Designing a nanobody against the sulfurtransferase TusA

A methionine juts from a helix of TusA, a sulfurtransferase from Moraxellaceae, offering a flexible, greasy side chain to anything that approaches. Around it lie other nonpolar residues, a glutamate, a histidine, a lysine and an arginine. Our binder is a nanobody of 122 residues, and each variant is made from the best design so far. Every structure and binding verdict here is a prediction from a modelled interface, with nothing measured.

Target sequence: MSQNTEQADKQTYEQTPNHTLDTKGLICPEPVMLLHKTIRKAAGGECIEVLATDPATTRDIPNFCRHLGHTLSLEQTLEDGSYRYLIIKKN

Starting nanobody: QVQLVESGGGSVQPGESLRLSCQASGRLSDLKIMAWYRQAPGKQRELVARIFIRGSIKYGDSAWGRFTISRDNTRNTVYLQMTSLNVEDTAVYYCNGERFDFDEDFEEYEYWGRGTQVTVSS

Modelled complex:
């Protein structure tokens, strides 16, 4: 049976983020606090990359996006166990 | 309304130390994130250090290893201890703070001090 279902398309569509927010080492609610700051600086439609190590972000970041209307376009666990998110700021 | 007032800037020689202070006019514990930024002549403002209410710290790339941020909520003060200063550290240093309201509209308020000059010259 095939395999890895991870497509090259993720890499192909993964534009250079307009902003990168590194929250590795921080814990709830600190990553989301910084994400609010970064979102405020972004224009509608811009892509924000978030790097995190706190497992709480796997709930908190999707909740942030859902409640505020942003698009969570990528959520992945990296090989070192950290998390990576791509967020598109609403219009 | 919160006001932030920096102090402790001045002129020093390379290799010396300074401690900057930032006094908040309100309860510092309402400011969940405090930070120091700096702006050298002709350059953009850059993050030096950030400290959260819980004590977590993130340093900017240029300040790592030489500067220490701390906060004292009972004195409503945030400090930046700078050591091994060199000429490239000459800048205006700004205190920054953020208050978050996690109510129905979720609001954040950002506050800036007026800055304090640090000059490193021989």
């Amino acid at each position: 049976m095939s395999q890895n279902t991870e497509q090259a398309d993720k890499q192909t569509y993964e534009q250079t983020p307009n902003h990168t927010l590194d929250t590795k080492g921080l814990i709830c609610p600190e990553p989301v606090m910084l994400l609010h700051k970064t979102i405020r600086k972004a224009a509608g439609g811009e892509c924000i990359e978030v790097l995190a190590t706190d497992p709480a972000t796997t709930r908190d970041i999707p909740n942030f996006c859902r409640h505020l209307g942003h698009t969570l376009s990528l959520e992945q666990t990296l090989e070192d166990g950290s998390y990576r998110y791509l967020i598109i700021k609403k219009n | 309304q919160v006001q932030l007032v920096e102090s402790g800037g001045g002129s020093v020689q390379p290799g010396e130390s300074l401690r900057l202070s930032c006094q908040a006019s309100g309860r510092l514990s309402d400011l969940k994130i405090m930070a120091w930024y700096r702006q050298a002549p002709g350059k953009q403002r850059e993050l030096v250090a950030r400290i959260f209410i819980r004590g977590s710290i993130k340093y900017g790339d240029s300040a790592w290893g030489r500067f220490t941020i701390s906060r004292d909520n009972t004195r409503n003060t945030v400090y930046l201890q700078m050591t091994s200063l060199n000429v490239e550290d000459t800048a205006v240093y700004y205190c920054n703070g953020e208050r978050f309201d996690f109510d129905e509209d979720f609001e954040e308020y950002e506050y800036w001090g007026r800055g304090t000059q640090v000059t490193v010259s021989s």

Numbering is sequential along each chain, with no antibody scheme applied. The methionine is the target's M33, and at the start it is touched from the binder's CDR1 and CDR3 loops as well as by F52 in CDR2.

In the presence of F52I+F106L, predicted binding appears diminished. The binder's F52 lies against the target's L26, E30, M33 and L34, while F106 in CDR3 rests on the target's H36. With both rings replaced by smaller aliphatic side chains, the model cannot place the binder reliably. Lost packing is a plausible cause, though either replacement could be responsible.

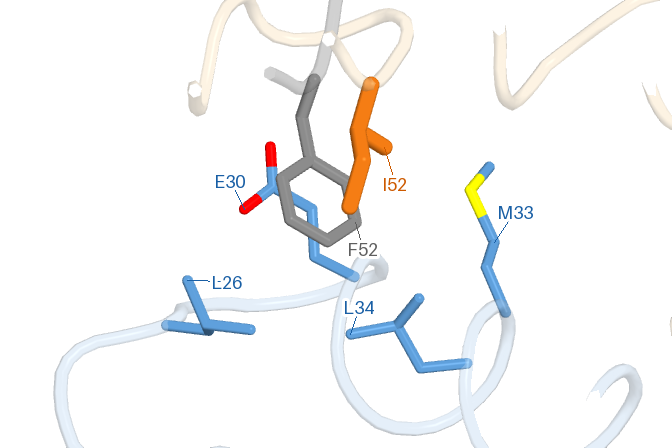
F52I beside the target's L26, E30, M33 and L34, with the old side chain gray, the new one orange and target residues blue. These views use one predicted model apiece and draw its polar contacts as dashes; the discussion ignores those that don't recur across predictions.

The K32L+E98W variant is a weaker predicted binder than the best design so far. K32 in CDR1 touches the target's M33, and E98 in CDR3 forms a salt bridge with the target's K37. Tryptophan adds bulk and cannot pair with that charge, which may matter, but the new pose is too uncertain to interpret.

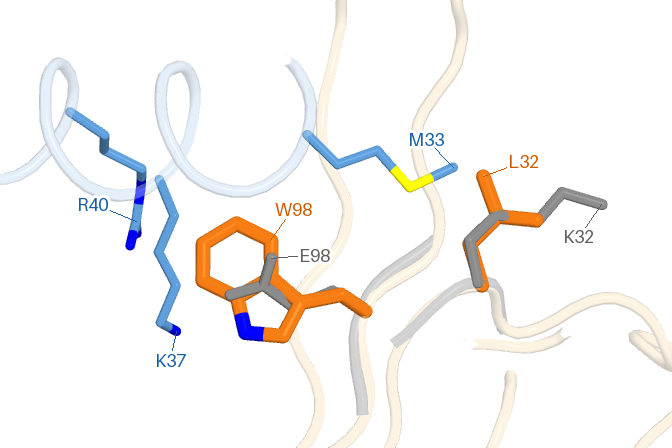
E98W and K32L laid onto the earlier design's pose, with the target's M33, K37 and R40.

The binder is next altered by F52R+E98Q+E108A+E110P. Its predicted grip is thereby greatly loosened, and no dependable pose emerges. This variant removes the CDR3 acids that face the target's K37 and R40, and it puts a charge where the F52 ring meets mostly nonpolar side chains. Either could be costly.

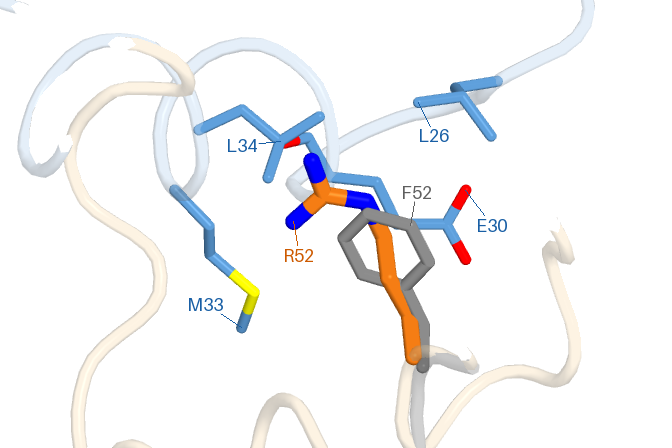
F52R laid onto the earlier design's pose, with the target's L26, E30, M33 and L34.

Per the model, E98D probably enhances recognition of the target, and by a large margin. Aspartate keeps both the packing and the salt bridge with the target's K37, and the binder's E108 now lies against that lysine too. The shorter acid may hold its charge in place with less flexibility while leaving room for its neighbor, although the contacts change little for so large a gain. E98D is carried forward.

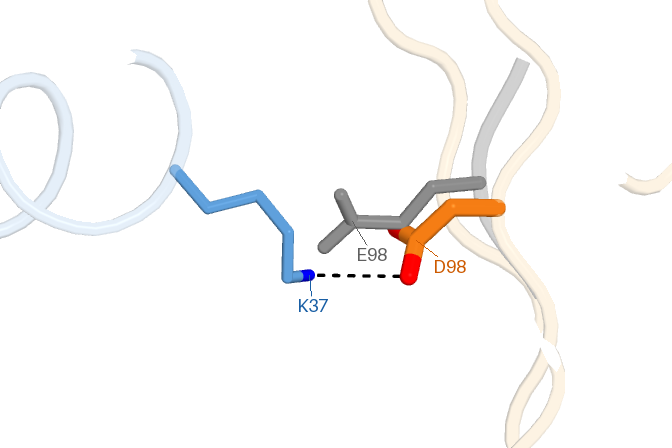
E98D beside the target's K37.

Against the best design so far, K58S+D98I loses heavily on predicted affinity. K58 in CDR2 pairs with the target's D22, hydrogen bonds to the backbone of K24 and leans on L26. Serine is probably too short to do the same, and isoleucine at 98 has no charge to offer the target's K37. With both salt bridges removed, the model finds no convincing arrangement.

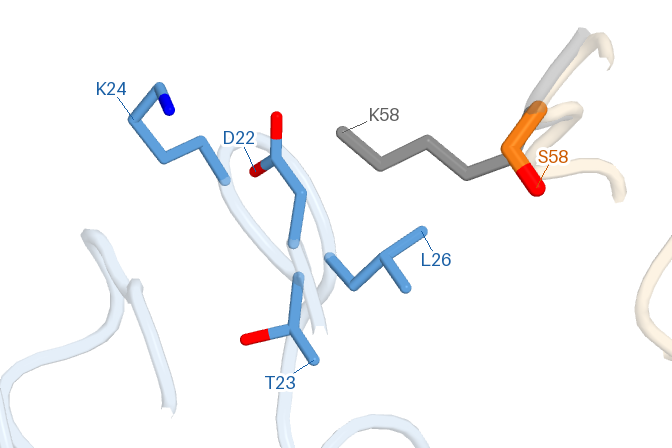
K58S with the target's D22, T23, K24 and L26.

On the matter of L28V+K32A+F106Y+E108Y, predicted binding improves. In CDR3, Y106 reaches the target's V32 as well as H36. Y108 gives up glutamate's salt bridges with K37 and R40, but it lies along H36, K37 and R40 and makes a backbone hydrogen bond with R40. Lysine and arginine have long hydrocarbon stems, which can suit an aromatic ring. The binder's D105 also gains a hydrogen bond to the target's H67.

In CDR1, A32 still touches the target's M33, and position 28 has no lasting contact before or after. The tyrosines make the most visible difference, but the credit cannot be divided here. All four replacements are kept.

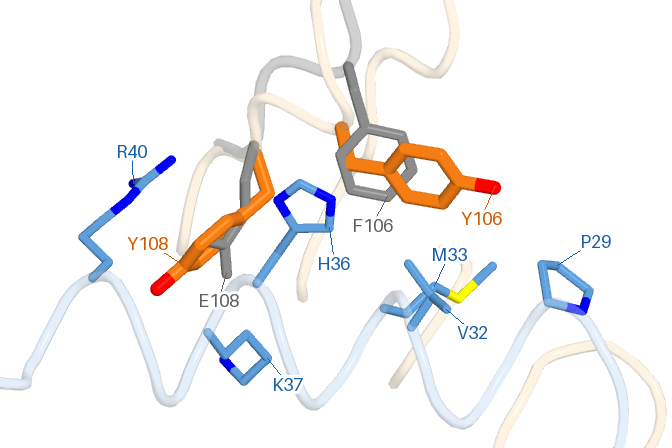
E108Y and F106Y with the target's P29, V32, M33, H36, K37 and R40.

In the presence of F52V, predicted binding appears sharply diminished, and the binder's placement becomes uncertain. This time position 52 changes alone. Valine is nonpolar, but it is probably too small to span the target's L26, E30, M33 and L34 as the ring does.

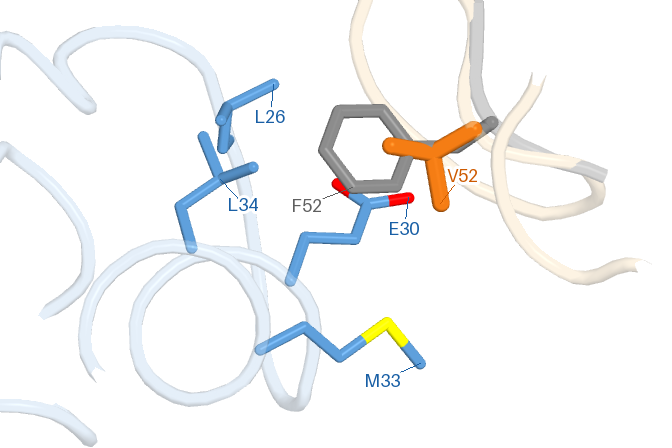
F52V laid onto the earlier design's pose, with the target's L26, E30, M33 and L34.

The D98S+F100L variant is a far weaker predicted binder than the best design so far. D98 supplies a charge partner for the target's K37, while F100, nearby in CDR3, covers both M33 and K37. Serine drops the charge and leucine drops the flat ring. No trustworthy pose remains to suggest which loss matters more.

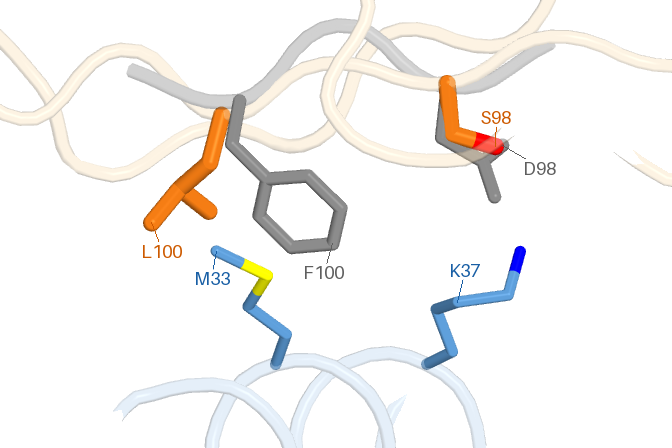
F100L and D98S laid onto the earlier design's pose, with the target's M33 and K37.

The binder is altered by F52H. Its modelled grip is thereby much loosened, and the pose shifts. Histidine still touches the target's E30 but leaves L26, M33 and L34 for I27 and a hydrogen bond to the backbone of C28. The binder's R50 moves from L34 to a salt bridge with E30, and its A32 moves from M33 to P29. The new polar contacts do not appear to repay the lost nonpolar packing, so a ring alone seems insufficient at 52.

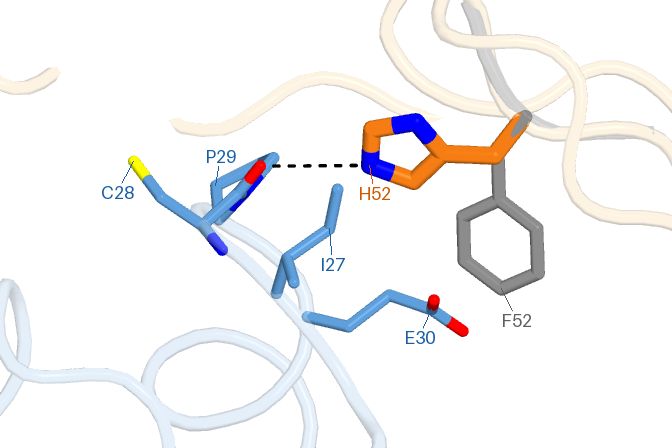
F52H with the old binder laid onto the new pose, beside the target's I27, C28, P29 and E30.

Per the model, Y108L probably impairs recognition of the target. Leucine touches the same target residues, H36, K37 and R40, and keeps the backbone hydrogen bond. The visible loss is elsewhere, in the bond from the binder's D105 to the target's H67. Tyrosine may fill the space better or steady the loop, but the contacts at 108 do not explain the difference.

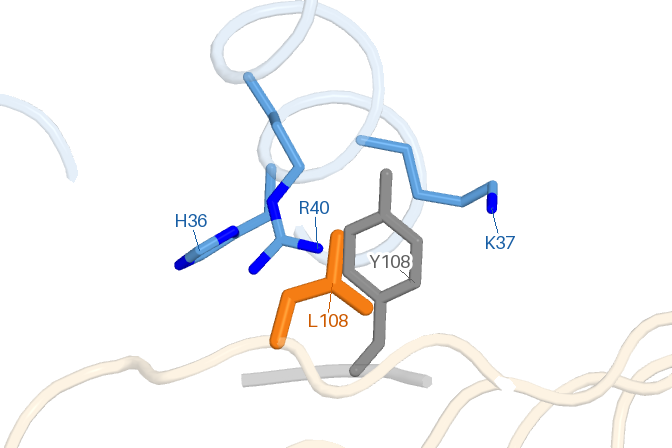
Y108L with the target's H36, K37 and R40.

Against the best design so far, D98P+F102W+D105E+Y106V loses badly on predicted affinity. These replacements remove the acid facing the target's K37, enlarge the ring on M33, lengthen the side chain bonded to H67 and shrink the one covering V32 and H36. Proline also constrains the CDR3 backbone. The model cannot settle on a pose, and no single cause stands out.

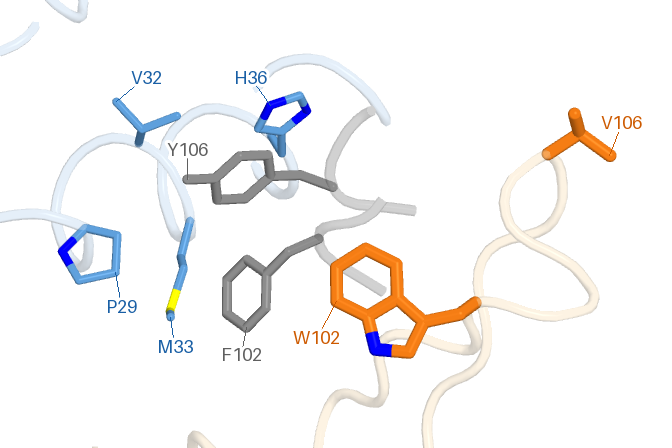
F102W and Y106V laid onto the earlier design's pose, with the target's P29, V32, M33 and H36.

On the matter of D98N, predicted binding suffers severely. Asparagine is nearly the size and shape of aspartate and can still form hydrogen bonds, but it is neutral, and the binder no longer docks convincingly. This is the cleanest evidence that the negative charge facing the target's K37 matters.

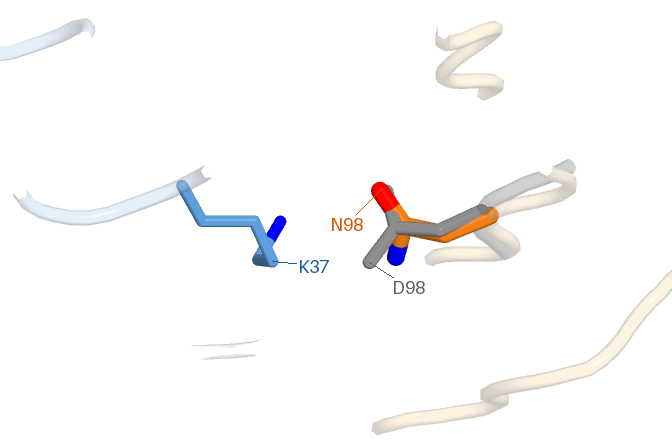
D98N laid onto the earlier design's pose, with the target's K37.

In the presence of Y106F+Y108E, predicted binding appears diminished. Both positions return to their starting residues, and neither keeps a stable hold on the target, where the tyrosines cover V32, H36, K37 and R40. CDR3 finds other contacts, including a salt bridge from D98 to the target's R40, but its F102 leaves M33. Since V28 and A32 remain in the binder, the tyrosine pair appears to contribute in its own right.

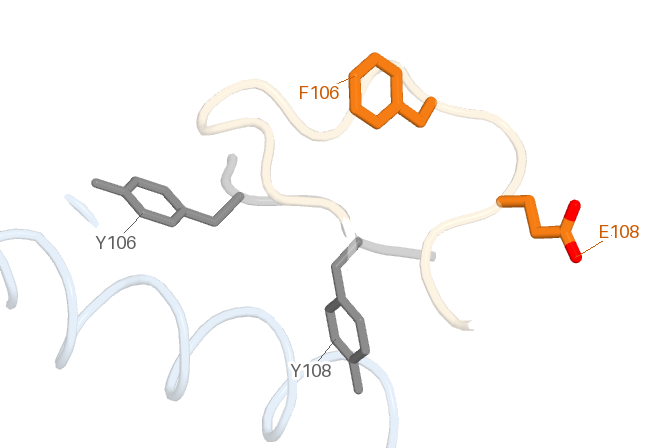
Y108E and Y106F with the old binder laid onto the new pose, and no target residue close enough to be drawn.

The K58Q+R99E variant is a stronger predicted binder than the best design so far. Glutamine at 58 stays against the target's L26 and trades lysine's salt bridge with D22 and bond to K24 for a hydrogen bond to the D22 backbone. Position 99 in CDR3 makes no regular contact either way. The binder's Y106 gains the target's P29, while its A32 slips off M33. Both replacements make the binder less positive, which might suit a site bearing K37 and R40, but neither is tested alone. Both are carried forward.

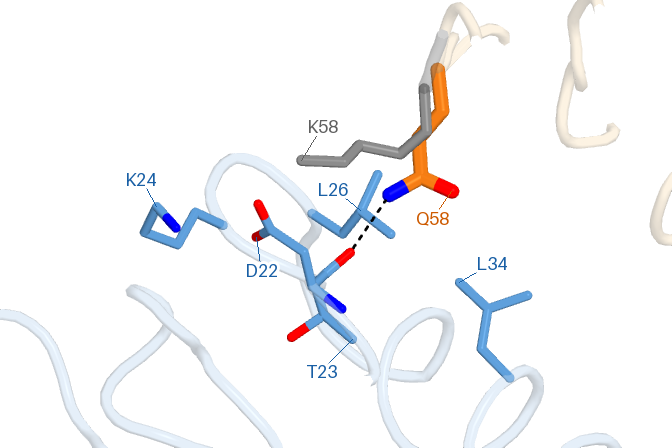
K58Q with the target's D22, T23, K24, L26 and L34.

The binder is altered by R50V+R54Y+Q58M+D98Q. Its predicted grip is thereby drastically loosened, leaving no credible pose. In CDR2, R50 rests on the target's L34, R54 only grazes C28 and E30, and Q58 bonds to the D22 backbone. Valine removes a positive charge near the target's K37, which might seem helpful, but D98Q removes the acid there. Given D98N, that could be enough to explain the result, so we learn little about the CDR2 replacements.

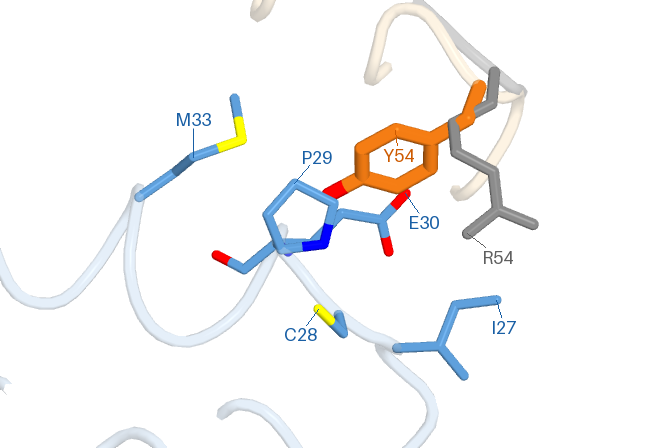
R54Y laid onto the earlier design's pose, with the target's I27, C28, P29, E30 and M33.

Per the model, I33L+D98W+F100V+Y108E probably impairs recognition of the target, and greatly. W98 spreads over the target's H36, K37 and R40 and bonds to the M33 backbone, while E108 gains a salt bridge with R40 and a hydrogen bond to H36. Yet the salt bridge from 98 to K37 is gone. The binder's L33 only brushes the target's M33, V100 leaves it for H36, and Y106 comes away from P29, V32 and M33. The new contacts seem a poor exchange for the charge pair and the packing around the methionine.

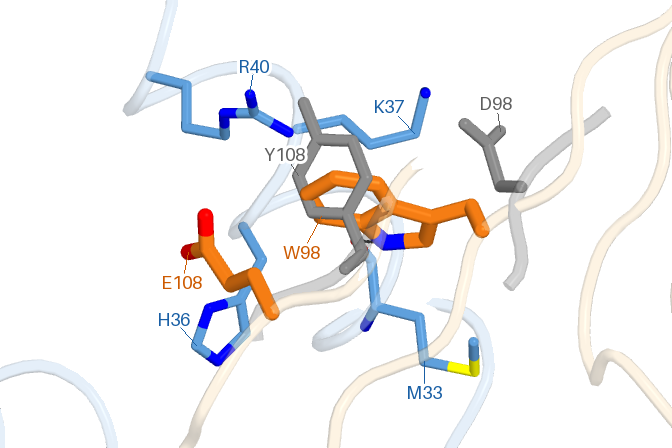
Y108E and D98W with the target's M33, H36, K37 and R40.

The best design overall carries L28V+K32A+K58Q+E98D+R99E+F106Y+E108Y. It is predicted to bind far better than the starting nanobody, with a confidently modelled interface.

Final nanobody: QVQLVESGGGSVQPGESLRLSCQASGRVSDLAIMAWYRQAPGKQRELVARIFIRGSIQYGDSAWGRFTISRDNTRNTVYLQMTSLNVEDTAVYYCNGDEFDFDEDYEYYEYWGRGTQVTVSS

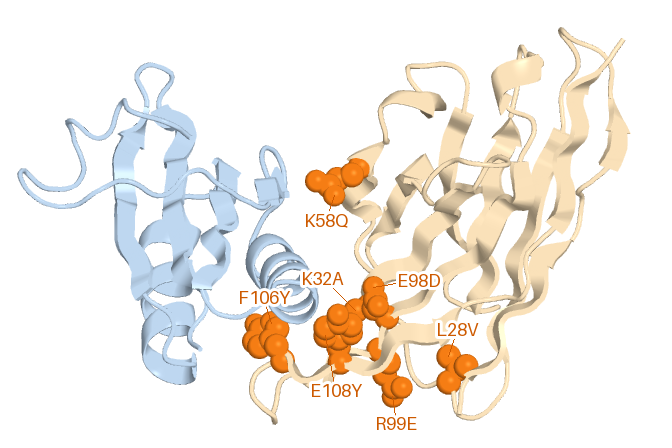
The whole final complex, with the target pale blue, the binder pale orange and the side chains that differ from the start as orange spheres.

The predictions favor a binder that surrounds the target's M33 with nonpolar side chains, here I33, F52, F100, F102 and Y106. Phenylalanine at 52 has the firmest support, since valine and histidine each cost a great deal. At the target's K37, they favor an acid at binder position 98, with aspartate well ahead of glutamate and E110 supplying a further salt bridge. Tyrosines at 106 and 108 are preferred along the target's surface from P29 to R40. In CDR2, S56 hydrogen bonds to the target's E30, and a neutral glutamine at 58 can serve D22 and L26, at least alongside E99.

The changes to avoid, by these predictions, are neutralizing position 98, putting a small or polar side chain at 52, and giving up the CDR3 tyrosines, even when the replacement brings a new hydrogen bond or salt bridge.